# Sequence changes in a minibinder against an HK97 gp10 family phage protein

The target is an HK97 gp10 family phage protein.

Target sequence: MSQTINIPLSGRGIERLIREAENRKNRLQERTAVFLDRVAQEGMERASVKFSQAVYDGTNDVSVTVEPRGNNVRAVVATGGATLFIEFGTGVTYPDDHPEAEELGMKRGEYGQGHGKQHSWGYYDDPGTNGVLKEKKNGGFVVITHGNPANMPMYETVKELQDRLTEIAKEVFS

Starting binder: MIRDTEEDKPRRVLRYSERGDSDSDGEGPPKKYDLSSLSLGDSDPNLRMVLWIRPTPAFLRKMALFL

Co-folded model of the target and the binder:
Amino acid sequence: MSQTINIPLSGRGIERLIREAENRKNRLQERTAVFLDRVAQEGMERASVKFSQAVYDGTNDVSVTVEPRGNNVRAVVATGGATLFIEFGTGVTYPDDHPEAEELGMKRGEYGQGHGKQHSWGYYDDPGTNGVLKEKKNGGFVVITHGNPANMPMYETVKELQDRLTEIAKEVFS
Amino acid sequence: MIRDTEEDKPRRVLRYSERGDSDSDGEGPPKKYDLSSLSLGDSDPNLRMVLWIRPTPAFLRKMALFL
């Protein structure tokens, strides 16, 4: 009975190729995470500025953060009571022209406390950009607003990020 | 339908290179980013808008060529 001896030259070559493939896979995963962090960081910064500059009657309480969602996902999250009102607008004085409002179920009157179909209304909060304090007949004050436009900070941030993706990728994957 | 305002409402996904690359199932117009996964709660509204950022498979294949 003779024993067959295999010389694993291809086995050693295969082991090297497997190691190289694993190294490239790991580097791709690492670089992708850096890329996602860069895009998310720019998104957070851009959206934060745009929210802070919004035309809005009321307290602008919106903060923007990055939230990790595992290795391959990031979320840029705008949070605050004014978030939807600043993004999609309020009232009927301004056009209902957010390009994604219908798809997202955010047409005027489909969110908030029911004032989105009015030309003007009163509320008890900061006047913000254009609100007007008015004294009531029996004392006290109410703020009168005519609504605000869709400021679209998140929508515009997405558009700006889309224009940036190639350059960020060049920087990260170089 | 009734629970569409709950916190577990599905979030749409925006992929940063999805215009043109996200139509793996044979697709017409580019996908839009997911702007919202909100609970519009009466007493404690969790009013959030979410931009989801994830790479498409086509993007990953392109980047693998540079590494």
């Amino acid at each position: 009975m003779s024993q067959t001896i295999n010389i694993p030259l291809s086995g050693r070559g295969i082991e090297r190729l497997i190691r190289e493939a694993e190294n490239r896979k790991n580097r791709l995963q690492e670089r992708t995470a850096v890329f996602l962090d860069r895009v998310a960081q720019e998104g957070m910064e851009r959206a934060s500025v745009k929210f802070s500059q919004a035309v809005y009657d009321g307290t602008n309480d919106v903060s923007v953060t990055v939230e990790p969602r595992g290795n391959n996902v990031r979320a840029v999250v705008a949070t605050g009571g004014a978030t939807l009102f600043i993004e999609f607008g309020t009232g009927v004085t301004y056009p209902d022209d957010h390009p994604e409002a219908e798809e997202l179920g955010m047409k005027r009157g489909e969110y908030g406390q029911g004032h989105g179909k009015q030309h003007s209304w009163g509320y008890y909060d900061d006047p913000g950009t254009n609100g007007v304090l008015k004294e009531k007949k029996n004392g006290g004050f109410v703020v009168i607003t005519h609504g605000n436009p869709a400021n679209m900070p998140m929508y515009e941030t997405v558009k700006e990020l889309q224009d940036r993706l190639t350059e960020i990728a060049k920087e990260v994957f170089s | 339908m009734i629970r569409d305002t709950e916190e577990d409402k599905p979030r749409r996904v925006l992929r940063y290179s999805e215009r043109g690359d996200s139509d793996s199932d044979g697709e017409g117009p580019p996908k839009k980013y997911d702007l919202s996964s909100l609970s519009l709660g009466d007493s404690d509204p969790n009013l959030r808008m979410v931009l989801w950022i994830r790479p498409t498979p086509a993007f990953l294949r392109k980047m693998a060529l540079f590494l």

Every structure and outcome here is a model's prediction, not an experimental measurement.

## Step 1: M63E

My budget covers only variants predicted to bind better. Does M63E qualify?

It doesn't; predicted binding goes down. Met63, in the binder's helix, rests against target Phe173, while glutamate cannot be placed reliably. A charge probably suits this aromatic neighbour poorly. The starting design remains the current lead.

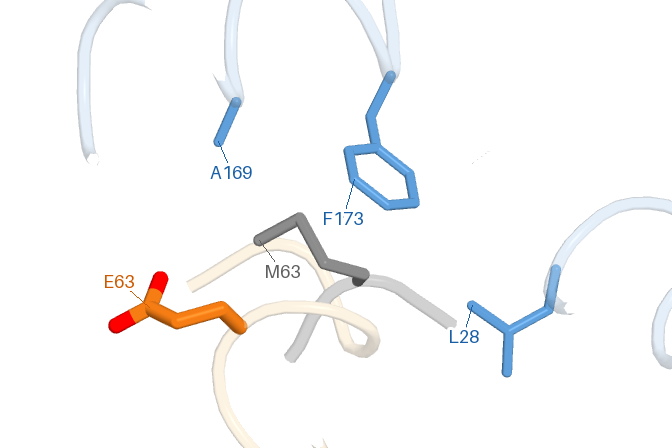
M63E near target Leu28, Ala169 and Phe173, with the old side chain gray, the new one orange and target residues blue. Here and below, any dashes link polar atoms that lie close in one sampled model; the text follows the consensus of the predictions, so the two can differ.

## Step 2: M1Q

Should I expect M1Q to boost binding?

No, expect about the same. The binder shifts position, but neither methionine nor glutamine at its tip touches the target steadily. The change is dropped.

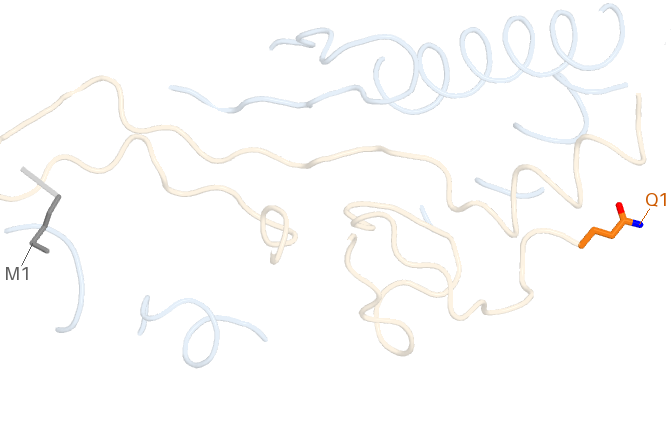
M1Q, with no target residue close enough to draw.

## Step 3: R12F

How does R12F change binding?

It boosts predicted binding greatly. Arg12, on the binder's first strand, has no lasting partner. Phenylalanine nestles among target Val39, Val158, Leu161, Gln162 and Leu165, and the binder resettles, bringing its Pro10 against target Phe35 and Leu165. Filling this largely hydrophobic pocket apparently outweighs a lost backbone hydrogen bond to target Gly80. R12F is kept.

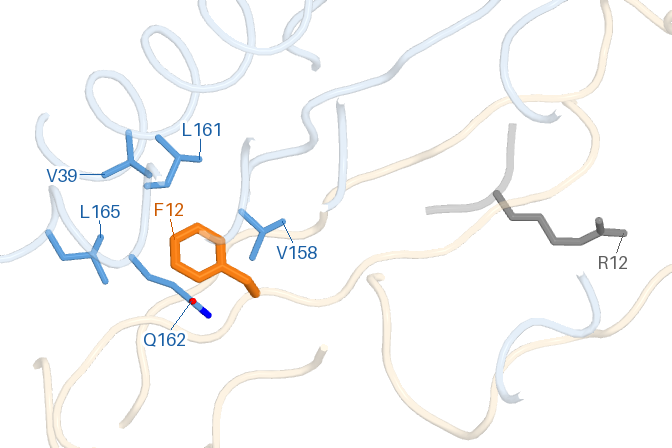
R12F among target Val39, Val158, Leu161, Gln162 and Leu165.

## Step 4: L14H

What does L14H do to the interaction?

It loosens the modelled interaction sharply. Binder Leu14 lies against target Met154 and Tyr155; the more polar histidine finds no stable contact. The binder moves, and its Tyr16 and Pro30 lose contacts around target Leu104, suggesting that leucine anchors this region. Leu14 stays.

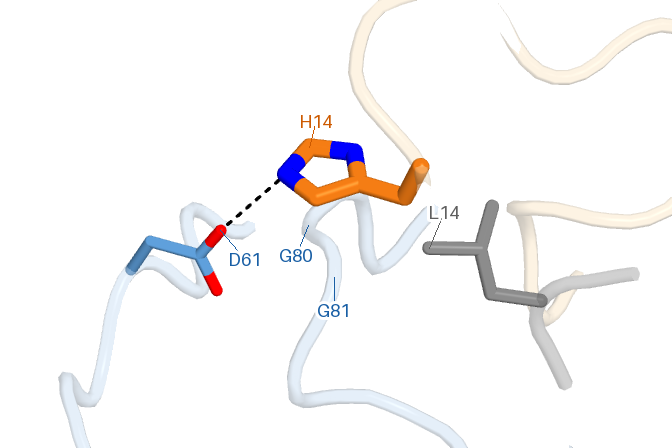
L14H with target Asp61, Gly80 and Gly81.

## Step 5: D4L

I can afford only predicted improvements. Does D4L qualify?

It qualifies; predicted binding goes up. Binder Asp4 has no steady contact, whereas leucine lies along target Leu165, Thr166 and Ala169, its backbone hydrogen-bonding to Thr166. Binder Ile2 also reaches target Ala169 and Lys170. A nonpolar side chain seems to settle this loop onto the target helix. D4L joins the current lead.

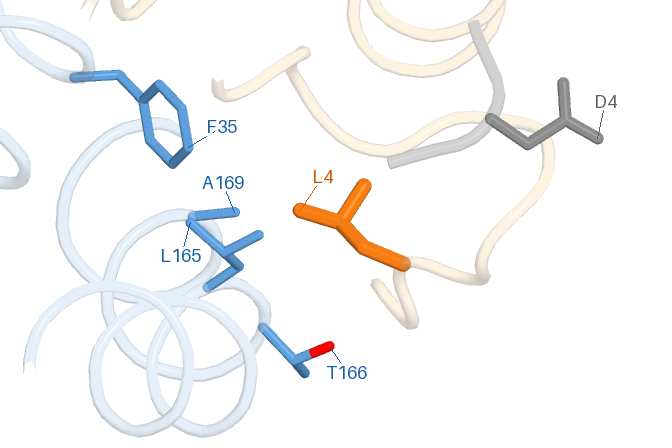
D4L beside target Phe35, Leu165, Thr166 and Ala169.

## Step 6: F59S

Should I expect F59S to strengthen binding?

No, expect a steep decline. Phe59, in the binder's helix, meets target Phe35 and Phe173. Small, polar serine holds neither, and binder Pro55 and Leu60 also lose contacts. Uncovering the aromatic patch is the likely cost, so Phe59 stays.

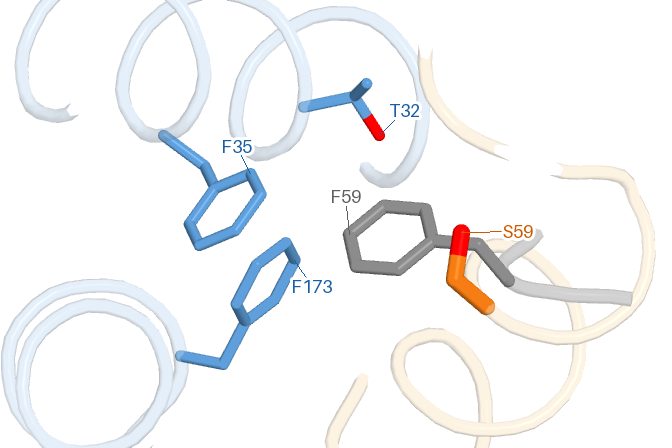
F59S near target Thr32, Phe35 and Phe173.

## Step 7: V50K

How does V50K affect binding?

It leaves predicted binding about as it is. Like valine, lysine touches target Val77. It adds a salt bridge to target Glu67 but sits near the target's positive Arg69, so attraction and repulsion may cancel. The current lead stands.

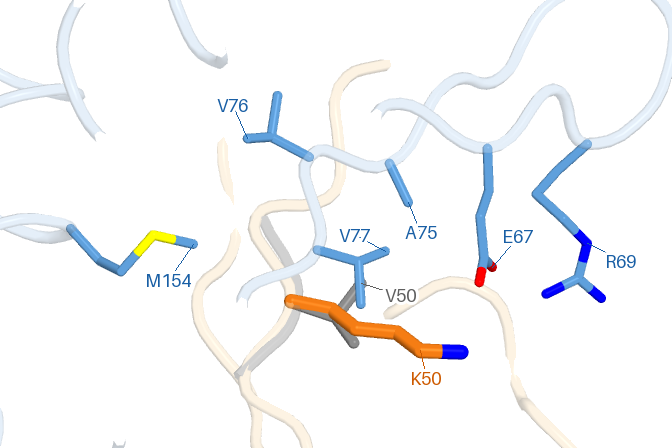
V50K near target Glu67, Arg69 and Val77.

## Step 8: L4F/S36K/W52F

What does L4F/S36K/W52F do to the interaction?

Nothing notable; the predicted interaction holds. Binder Phe4 keeps leucine's neighbours but loses the hydrogen bond to target Thr166. Binder Lys36 retains serine's backbone bond to target Gln113. Binder Phe52 touches target Ala75 but lacks tryptophan's reach to Arg69 and Val73. The separate effects are unknown, and none is carried forward.

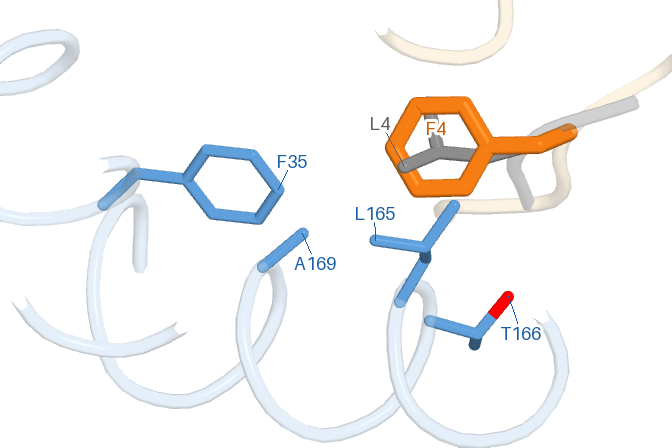
L4F beside target Phe35, Leu165, Thr166 and Ala169.

## Step 9: L40A/M49Y/W52F

If I pay only for predicted gains, does L40A/M49Y/W52F qualify?

It doesn't; computed binding is flat. Binder Ala40 only grazes target Phe85 and Trp121, which leucine covered, and binder Phe52 again loses reach. Binder Tyr49 keeps most of methionine's contacts and adds target Leu104, while binder Asp25 gains a salt bridge to target Arg69. Gains may offset losses. The current lead is unchanged.

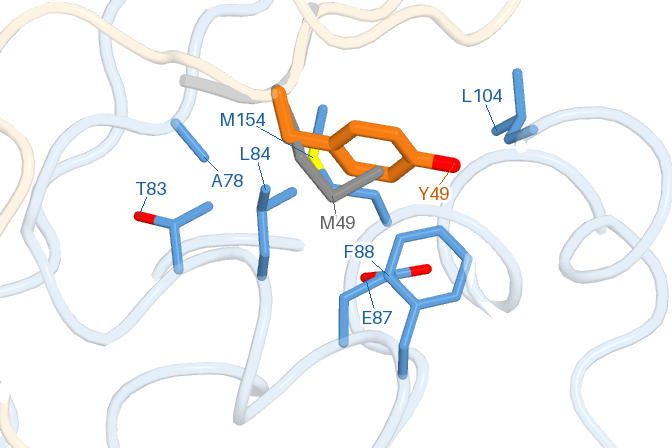
M49Y among target Leu84, Glu87, Phe88, Leu104 and Met154.

## Step 10: S37L/R54Y/L67W

Is S37L/R54Y/L67W likely to boost binding?

No, expect a large decline. Binder Leu37 loses serine's backbone hydrogen bond to target Gln113, and the surrounding loop loses bonds to target Gly112 and Gln113. Binder Tyr54 touches target Val73 as arginine did, and binder Trp67 adds target Arg24 and Arg31 to leucine's contacts. The loosened loop is a plausible cause, but no change is tested alone. All are dropped.

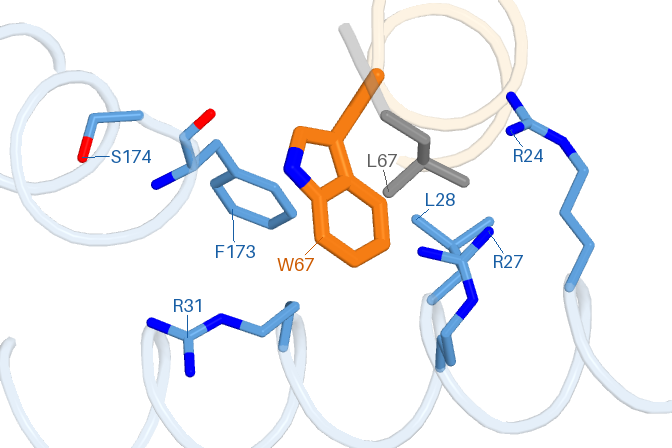
L67W near target Arg24, Arg27, Leu28, Arg31 and Phe173.

## Step 11: M1Q/L47F/V50K

How does M1Q/L47F/V50K change binding?

It boosts predicted binding. Binder Phe47 sits against target Leu84, which leucine only brushed. Binder Lys50 again pairs with target Glu67, and binder Gln1 gives up methionine's faint touch on target Lys170. M1Q and V50K were each neutral earlier, which points toward L47F, though it may depend on the combination. All three enter the current lead.

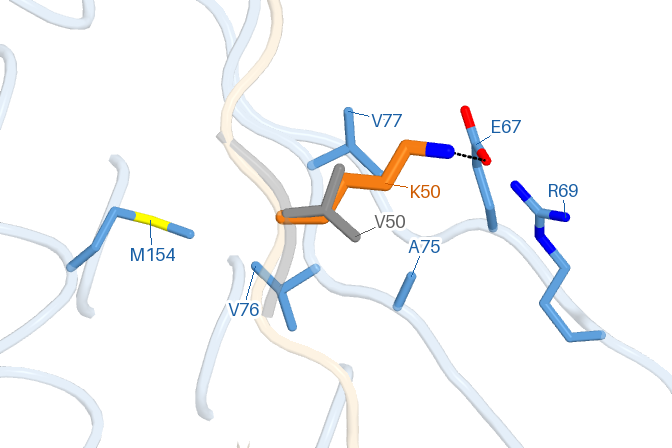
V50K beside target Glu67, Arg69 and Val77.

## Step 12: L40R

What does L40R do to the interaction?

Very little; the modelled interaction holds. Like leucine, binder Arg40 contacts target Tyr56, Phe85 and Tyr123. It trades target Trp121 for a hydrogen bond to the backbone of target Asp57, apparently an even exchange. Leu40 stays.

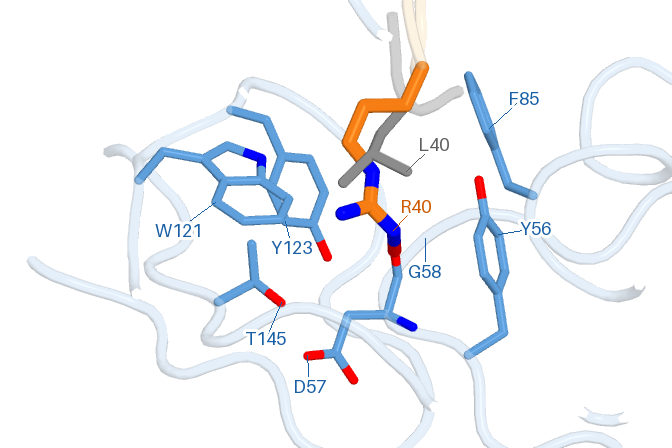
L40R among target Tyr56, Asp57, Phe85, Trp121 and Tyr123.

## Step 13: Y16I

With funds only for better predicted binders, does Y16I qualify?

It doesn't; predicted binding is level. Isoleucine keeps tyrosine's contacts with target Leu84 and Met106 and adds Phe88, but loses target Leu104, including a hydrogen bond to its backbone. Nonpolar contact seems sufficient here. The current lead keeps Tyr16.

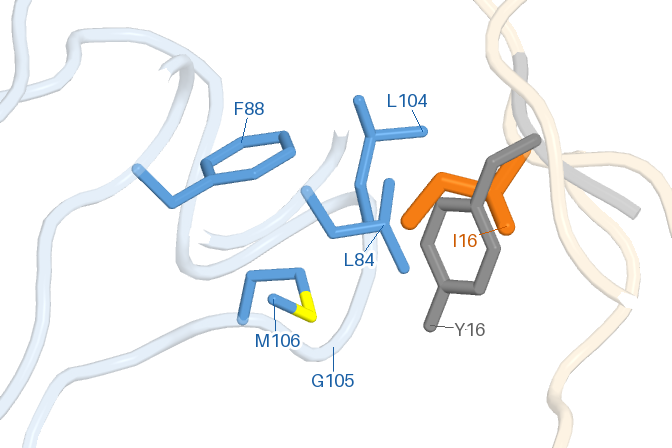
Y16I near target Leu84, Phe88, Leu104 and Met106.

## Step 14: L14P

Should I expect a boost in binding from L14P?

No, expect a decline. Proline touches target Leu104 instead of leucine's partners Met154, Tyr155 and Val158. It also lacks the backbone NH that strands use for pairing. As with histidine, leaving the hydrophobic patch probably explains the loss. Leu14 is retained.

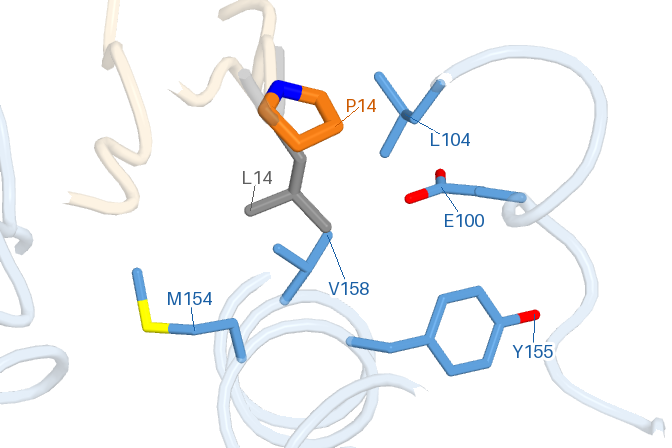
L14P near target Leu104, Met154, Tyr155 and Val158.

## Step 15: F59M

Briefly, how does F59M alter binding?

It leaves computed binding much as it is. Methionine keeps phenylalanine's contact with target Phe35 but not Phe173, while binder Leu4 also reaches Phe35. Unlike serine, methionine probably supplies enough nonpolar bulk. The change is not adopted.

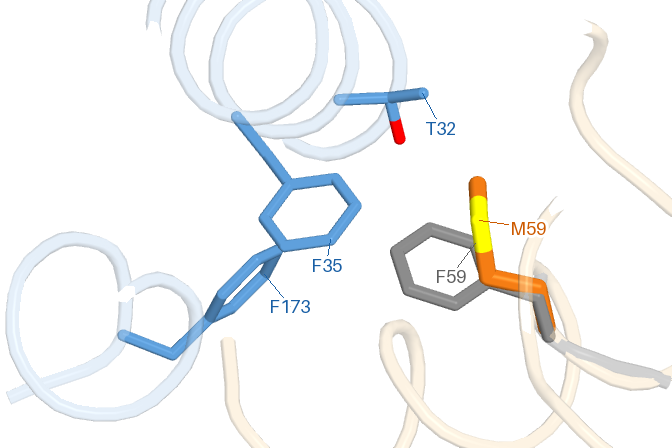
F59M beside target Thr32, Phe35 and Phe173.

## Step 16: K9T

What does K9T do to the interaction?

Nothing notable; the interaction is predicted to hold. Lysine and threonine both lean on target Leu165, suggesting that this contact needs no charge. The current lead keeps Lys9.

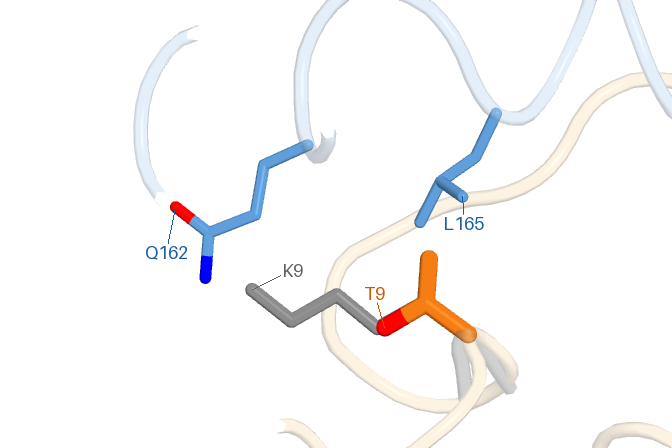
K9T near target Gln162 and Leu165.

## Which design ranks highest?

The best design carries M1Q/D4L/R12F/L47F/V50K. It has a confidently modelled interface and is predicted to bind far better than the start.

Its sequence: QIRLTEEDKPRFVLRYSERGDSDSDGEGPPKKYDLSSLSLGDSDPNFRMKLWIRPTPAFLRKMALFL

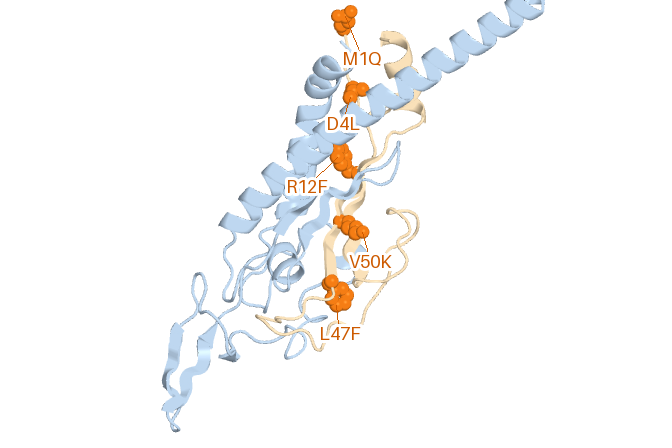
The final complex, with the target pale blue, the binder pale orange and side chains that differ from the start as orange spheres.

## What does this target want from a binder?

The predictions favor hydrophobic anchors around a binder strand whose backbone pairs with target Arg74, Val76 and Ala78. Binder Phe12 fills the pocket between target Val39 and Leu161, binder Leu14 covers target Met154 and Tyr155, and binder Leu4 lies along target Leu165 and Ala169. Facing target Phe35 and Phe173, the binder's helix does best with nonpolar bulk: phenylalanine or methionine at 59, and methionine at 63. Phenylalanine at binder position 47 is favored too, though seen only in combination.

Binder positions 1, 9, 16, 40 and 50 tolerate the alternatives tried, and an added salt bridge at 50 alone brings no predicted gain. The predictions argue against arginine at 12, aspartate at 4, histidine or proline at 14, serine at 59 and glutamate at 63. More tentatively, they favor preserving the binder loop's hydrogen bonds to target Gly112 and Gln113.